Q: How does a small protein grip a surface where greasy side chains and exposed backbone lie between an acidic helix and a cluster of basic residues? That is the problem at this site on a DUF2487 family protein from Allobacillus.

The target sequence is: MKYIEEDIKMYIAEKEYIDTAIIPLVPYAIDDDQEMILTSFQQELMTLYSHQLEQRLKGRLFLFPVYTYLNNSLIENEIDRINQLIDEVKKQPFNEVFLLTFDKQWRKHGTSLKGELVWLPAIKNGNLQSNEVREVIQSQIIDIEELIKESWS

The starting design, a helical minibinder, is: MKRKISFLFRQLLRLAALVIMNGGDDDDDDDDAKYILKALEEAYKNGDVGKEEKKEYKEIKKKYQ

Predicted complex (target, then binder):
């Protein structure tokens, strides 16, 4: 399930089955050319990961719109905003809310977040069409899928 | 905790390939390794990992010493 009108109409009828939310967290930069390159690549990568996770877990996972923030913003402000978002998300009958990110800024703040933080290392550049890159990406997607499935036990 | 430890262990195994793909010897890659190793060390102290994972952890830890 994704946050599009067609899927929302189905979700309304199937809330008891769609019990797991995922919110991608992606920084962006506009004030530094190198940071713009790095964060735009991270956004493309997260689009790939989140779409494949939604496809693999279609019967139970709800993929929310990406939460985008300035790379240089004060992290405490973003924690507050994300926690307000999670409070609204939890008005729906989700059993689990995962926060998926490649951004290491979040790693020391997991206990302050109202969702389950899933941070992982990822490639920072390169050819997404390379077989070696795709194999590592696929392996990491399977790892995230297994992590989510373990929460269903 | 236990499900995150298995997940982090698998990310440590993949980190060598990620380092090569990113062009090697980046301070961020070393920081990622240190973070994961610290989390796994806490889990091993608490007995939260299986035998095969413990064996592989010991081999990887030697590499980063």
């Amino acid at each position: 399930m994704k946050y599009i009108e067609e899927d929302i109409k189905m979700y309304i009828a199937e809330k008891e089955y769609i019990d797991t939310a995922i919110i991608p967290l992606v920084p962006y930069a506009i004030d530094d050319d190198q940071e713009m390159i790095l964060t735009s690549f991270q956004q493309e990568l997260m689009t790939l990961y989140s779409h494949q996770l939604e496809q693999r877990l279609k019967g139970r996972l709800f993929l929310f719109p990406v939460y985008t923030y300035l790379n240089n913003s004060l992290i405490e402000n973003e924690i507050d905003r994300i926690n307000q978002l999670i409070d609204e998300v939890k008005k729906q009958p989700f059993n689990e809310v995962f926060l998926l990110t490649f951004d290491k800024q979040w790693r020391k703040h997991g206990t302050s977040l109202k969702g389950e933080l899933v941070w992982l290392p990822a490639i920072k550049n390169g050819n997404l069409q390379s077989n070696e890159v795709r194999e590592v990406i696929q392996s990491q997607i399977i790892d995230i899928e297994e992590l989510i499935k373990e929460s269903w036990s | 905790m236990k499900r995150k430890i298995s997940f982090l262990f698998r990310q440590l195994l993949r980190l060598a390939a990620l380092v090569i793909m990113n062009g090697g010897d980046d301070d961020d890659d070393d920081d990622d390794a240190k973070y994961i190793l610290k989390a796994l060390e806490e889990a091993y102290k608490n007995g939260d990992v299986g035998k095969e994972e413990k064996k592989e952890y010991k081999e990887i830890k030697k590499k980063y010493q």

A: It has to balance shape, charge and the cost of removing water from polar groups. All structures and outcomes here are computational predictions, not experimental measurements. The binder has 65 residues, and every residue numbered above 100 belongs to the target.

Q: The first trial makes R14Q and L15M in the binder's first helix. Are they worth keeping?

A: No, predicted binding declines sharply. Q14 gives up arginine's salt bridge to target D143 and hydrogen bonds to S139. M15 reaches beyond leucine's partner, P121, to A122 and I123, and the binder shifts, drawing R3 away from L147 and S151. The longer methionine may displace the helix, though neither substitution is tested alone.

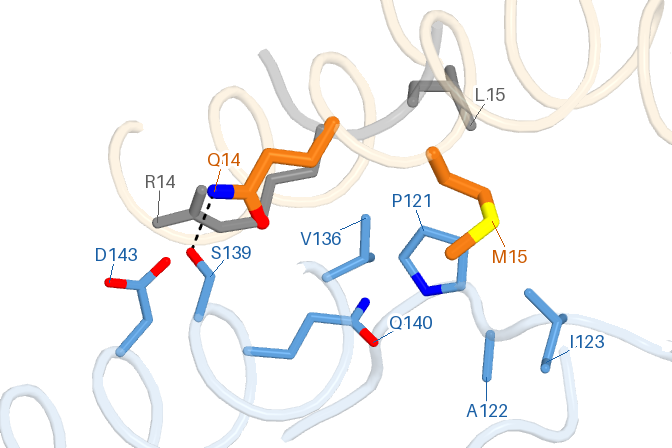
R14Q and L15M near target P121, I123, S139 and D143, with old side chains gray, new ones orange and target residues blue. Dashes in these pictures mark polar contacts in a single prediction; some don't hold up in repeat predictions, and the text doesn't count them.

Q: What is the expected effect of Q11H with D31W?

A: They are expected to diminish binding greatly. Q11 normally rests against target L120 and P121 and hydrogen bonds to Q140 and D143, while D31, in the second helix, pairs with K104 and R107. The variant cannot be placed reliably on the target. Histidine may miss glutamine's bonding geometry, and tryptophan cannot supply aspartate's charge.

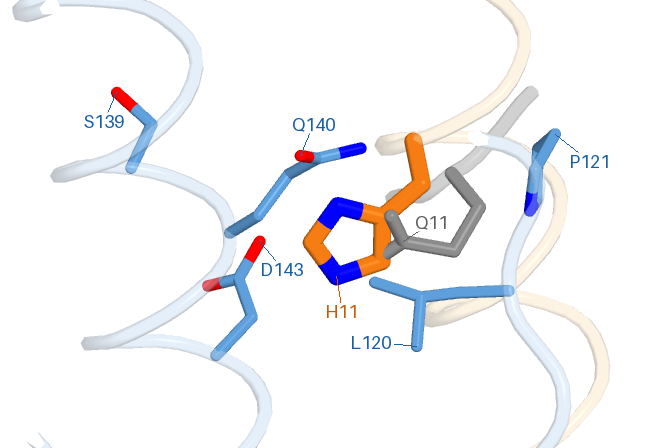
Q11H among target L120, P121, Q140 and D143.

Q: How would K4A, L8A and R10K change the interaction?

A: They would weaken it considerably, the predictions say. A4 loses lysine's salt bridge to target E116 and its hydrogen bond to the L117 backbone. K10 keeps the bridge to D143 but not to E146. The binder shifts, and A8 settles against W119, which leucine only grazed. Losing K4's hold on the strand is a plausible cause, though not an isolated one.

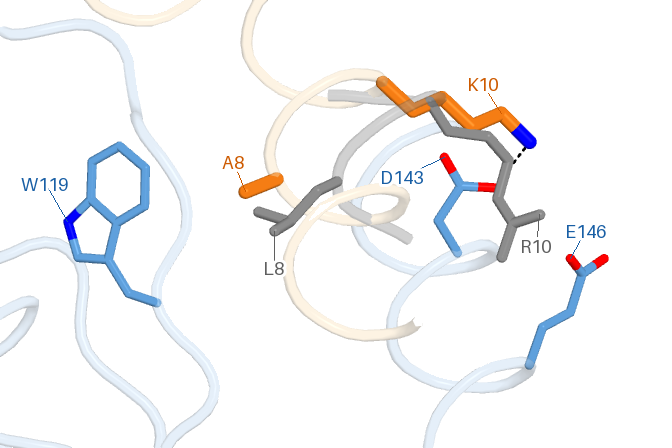
R10K and L8A with target W119, D143 and E146.

Q: Would D29Y and Y35W, both in the second helix, be worth keeping?

A: Yes, predicted binding improves, and this becomes the best design so far. Y29 trades a salt bridge with target K124 for packing against that lysine and a hydrogen bond to the A122 backbone. W35 keeps tyrosine's partners, R107 and W119, and its larger ring probably covers them better. Either substitution could account for the gain, which comes even though binder N22 loses its contacts with I123 and K124.

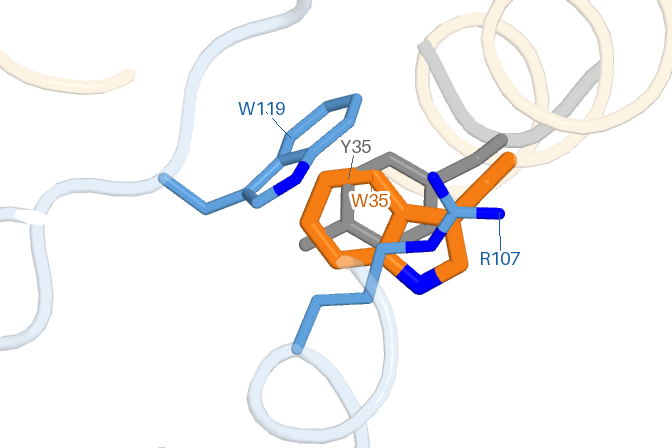
Y35W beside target R107 and W119.

Q: On that new background, what should I expect from D31E and W35Q?

A: Expect much diminished binding. D31 forms a salt bridge with target K104, whereas the longer E31 hardly reaches it. Q35 hydrogen bonds to R107 but loses the ring's packing against R107 and W119. This suggests that the placement of the charge, the aromatic surface, or both matter here.

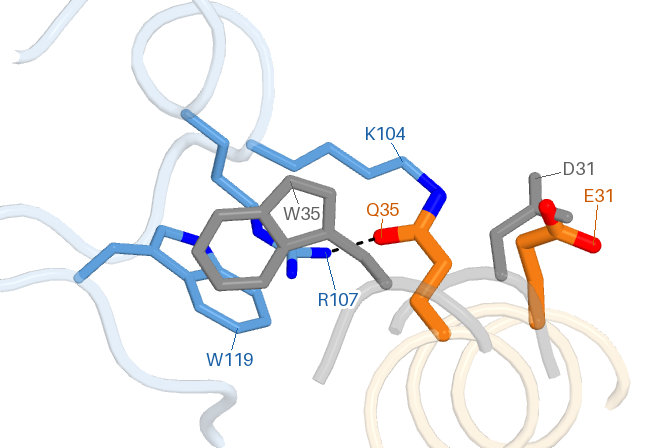
W35Q and D31E with target K104, R107 and W119.

Q: How would F7Y, L15A and L18N alter the interaction?

A: They would severely weaken it in the model, leaving no dependable bound arrangement. Beforehand, F7 nestles among target V118, L120, D143, I144 and L147. L15 covers P121, and L18 spans P121 to I123 and V136. Each substitution shrinks a nonpolar side chain or makes it more polar, so together they probably erode the hydrophobic center of the interface.

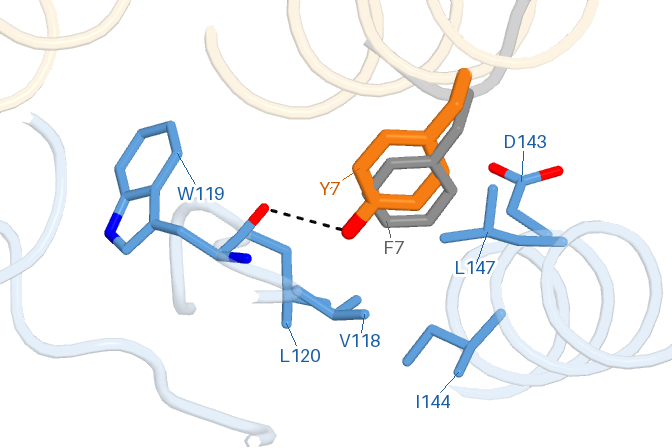
F7Y amid target V118, L120, I144 and L147.

Q: Is there a case for adopting D28W and D31Q?

A: No, computed binding falls steeply. W28 still leans on target K124 but lacks aspartate's salt bridges to K104 and K124. Q31 lets go of K104, and binder D26 also loses its bridge to K124. This basic patch appears to need negative charge, for which extra bulk does not compensate.

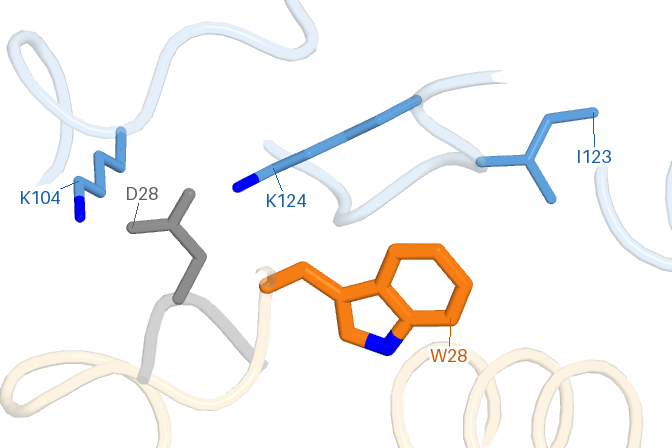
D28W near target K104, I123 and K124.

Q: What effect are F7K and N22K expected to have?

A: A large loss of binding is expected, and no credible docking emerges. N22 only brushes target N125 in the best design so far, whereas F7 fills the hollow lined by V118, L120, I144 and L147. Burying a charge there would be costly, making F7K the likelier cause.

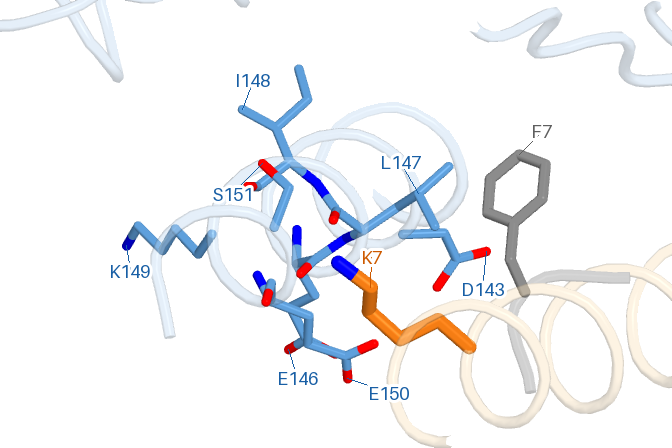
F7K, with the variant laid onto the earlier design's pose, near target D143, E146, L147 and E150.

Q: What would R14V and Y29D do to the interaction?

A: They are predicted to weaken it. V14 still touches target Q140 but loses S139 and the salt bridge to D143. Restoring D29 removes tyrosine's contacts with A122 and K124 without recovering the original salt bridge. Binder L18 and M21 also lose some packing. The result fits a useful role for Y29, although valine, a poor helix former, may contribute.

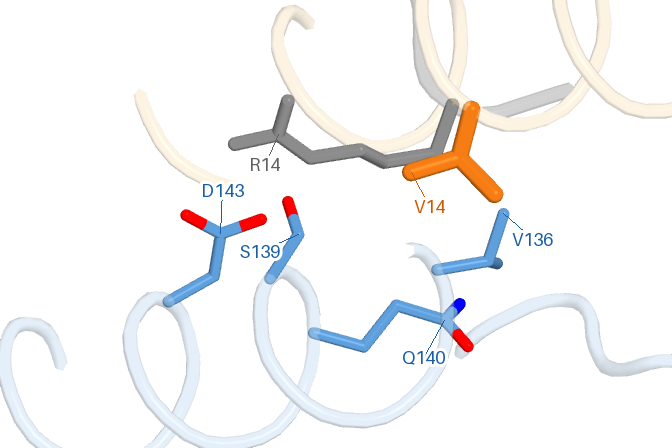
R14V beside target V136, S139, Q140 and D143.

Q: Would L8Y and R14S be worth adopting?

A: Not especially; predicted binding barely changes, so they are left out. L8 has no lasting target contact, and Y8 merely skims W119. S14 stays against Q140 while giving up S139 and the D143 salt bridge. That bridge therefore seems dispensable, unless gains elsewhere, such as binder K4 pairing with E116, offset it. This shifts suspicion toward L15M and Y29D in the earlier trials.

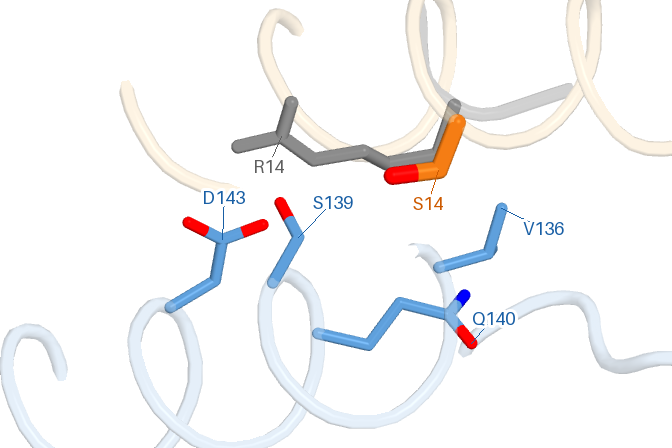
R14S facing target S139, Q140 and D143.

Q: What is the expected result of R3A with R10K?

A: Essentially no effect on binding is expected, and the pair is not carried forward. A3 keeps contact with target E150 but loses arginine's bridge to E116 and its packing against L147 and S151. Binder K4 takes over the E116 pairing, which may cushion the loss. K10 still lies against D143 but bridges only to E146.

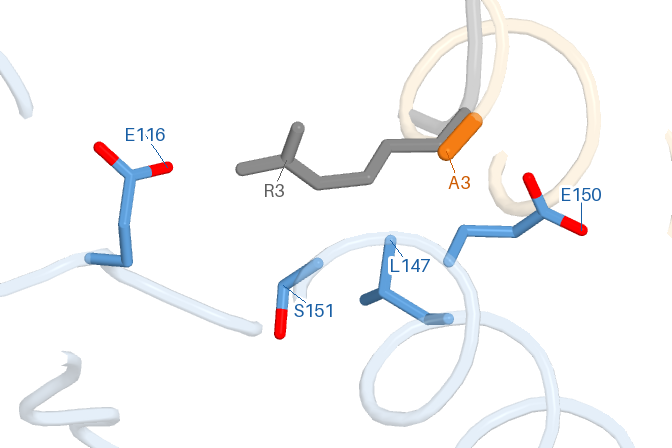
R3A with target E116, L147, E150 and S151.

Q: How would R3A, S6K and K58D together change the interaction?

A: They would strengthen it, by prediction, and all three enter the best design so far. A3 again retains only target E150, and K4 again picks up E116. Neither position 6 nor position 58, in the third helix, holds a contact before or after, so the contacts do not explain the gain. Since R3A also appears in a neutral trial, longer-range electrostatics or an effect on the binder's fold is possible.

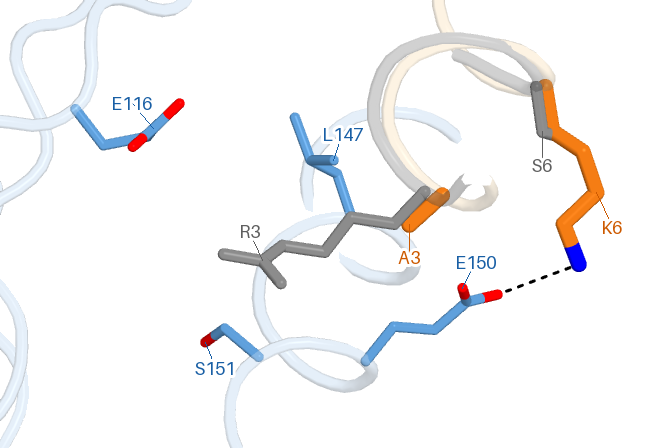
R3A and S6K with target E116, L147, E150 and S151.

Q: Starting from there, are K6E and L15K worth keeping?

A: No, modelled binding drops heavily. L15 sits against the nonpolar ring of target P121, which K15 scarcely touches. E6, like K6, stays clear of the target, but it adds negative charge to a helix facing acidic residues. Lost packing, repulsion or both could be responsible.

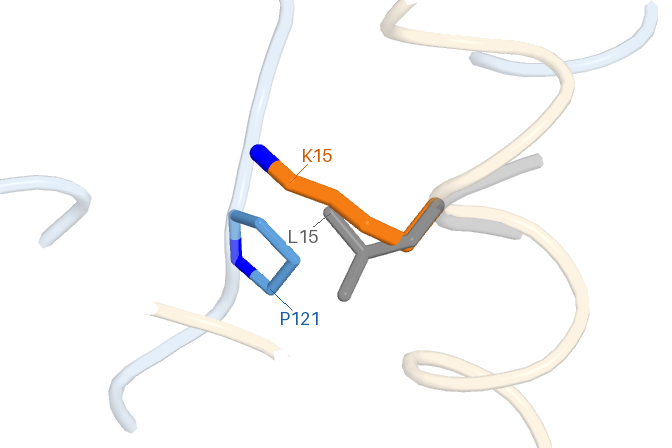
L15K next to target P121.

Q: What should R10N and R14K do to binding?

A: They are expected to leave it about the same, and neither is retained. N10 replaces the salt bridges to target D143 and E146 with a hydrogen bond to D143. K14 preserves arginine's bridge to D143 and adds a hydrogen bond to S139. This stretch of the target helix seems to accept several polar partners.

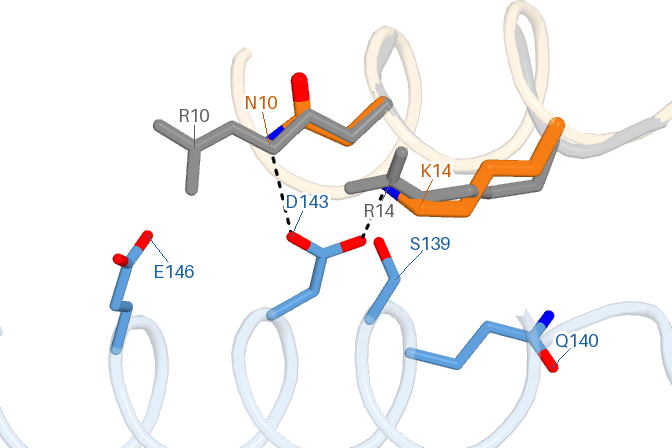
R14K and R10N along target S139, Q140, D143 and E146.

Q: How would the interaction respond to A3W, D31Q and I36Q?

A: It is predicted to weaken drastically, and the binder finds no well-defined position. Tryptophan adds bulk where A3 meets target E150. Q31 removes the charge that pairs with K104 and R107, and Q36 puts a polar group where isoleucine lies against W119. Any of these could contribute.

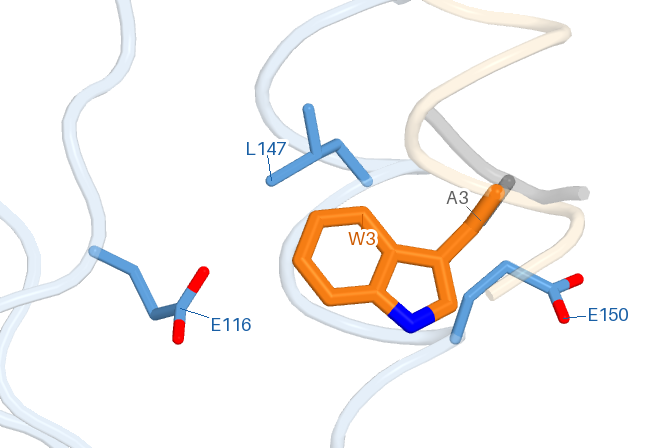
A3W near target E116, L147 and E150.

Q: If F7Q and D26E were adopted, would they help?

A: No, predicted binding declines greatly. Q7 only grazes target W119, L120 and D143, abandoning phenylalanine's packing in the hollow. In the binder's loop, E26 loses aspartate's salt bridge to K124. The hydrogen bond from Q11 to D143 also disappears, as does some packing by L18 and M21, which suggests that F7 helps seat the whole helix.

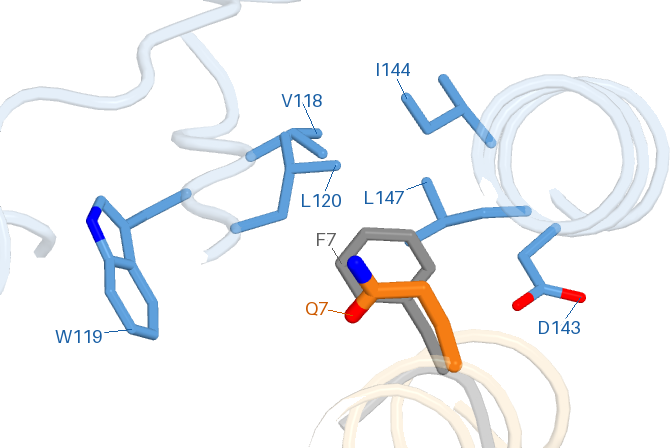
F7Q among target V118, W119, L120, D143 and L147.

Q: What is the expected effect of R14K, M21I and A39V?

A: Little or no effect is expected, so the best design so far stands. K14 maintains the salt bridge to target D143. I21 keeps methionine's partners, E132, V133 and V136, and gains I123 as binder L18 loses it. Position 39 makes no stable contact either way. These conservative changes seem mainly to redistribute similar contacts.

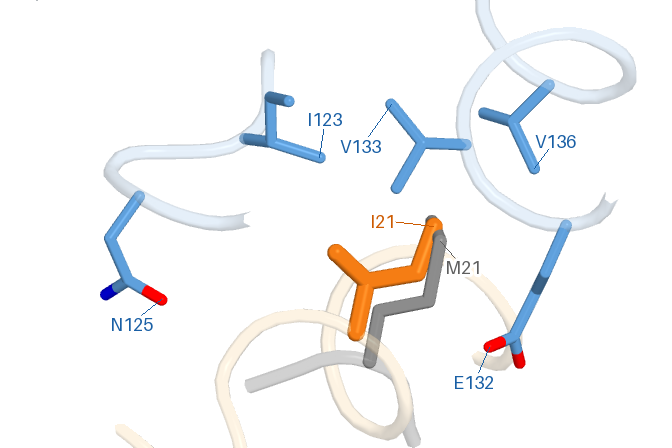
M21I with target I123, E132, V133 and V136.

Q: Which design comes out best overall?

A: The one carrying R3A, S6K, D29Y, Y35W and K58D. It is predicted to bind far better than the starting design, and its interface is modelled with confidence.

Its sequence is: MKAKIKFLFRQLLRLAALVIMNGGDDDDYDDDAKWILKALEEAYKNGDVGKEEKKEYDEIKKKYQ

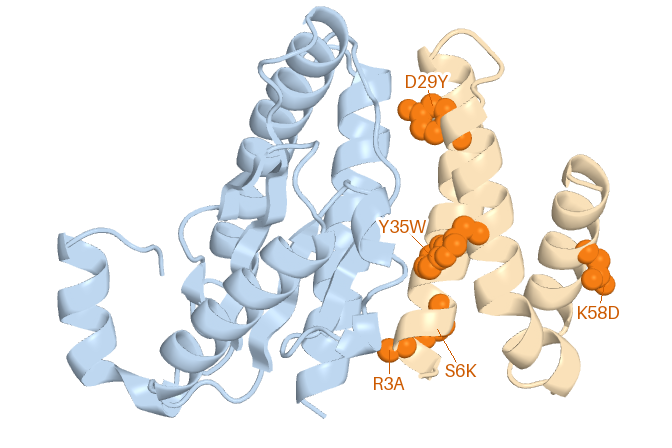
The whole final complex, with the target pale blue, the binder pale orange and side chains that differ from the start as orange spheres.

Q: What does this target want from a binder?

A: The predictions favor a nonpolar center flanked by complementary charges, although substitutions come in groups, so individual roles are inferred. On the first helix, that means phenylalanine at 7 in the hollow around target L120 and I144, leucines at 15 and 18 over P121 to I123, and a nonpolar residue such as methionine or isoleucine at 21. Q11 supplies hydrogen bonds to Q140 and D143, while K4 holds E116 and the L117 backbone.

In the loop and second helix, the predictions favor aspartates at 26, 28, 31 and 32 facing target K104, R107 and K124. They also favor tyrosine at 29 reaching the A122 backbone, and W35 with I36 against W119. Positions 10 and 14 tolerate several polar side chains, and position 3 can be small.

The changes to avoid are those that recur in designs with much poorer predicted binding: making position 7 more polar, replacing L15, putting polar residues at 18, 35 or 36, and neutralizing or lengthening the aspartates at 26, 28 and 31.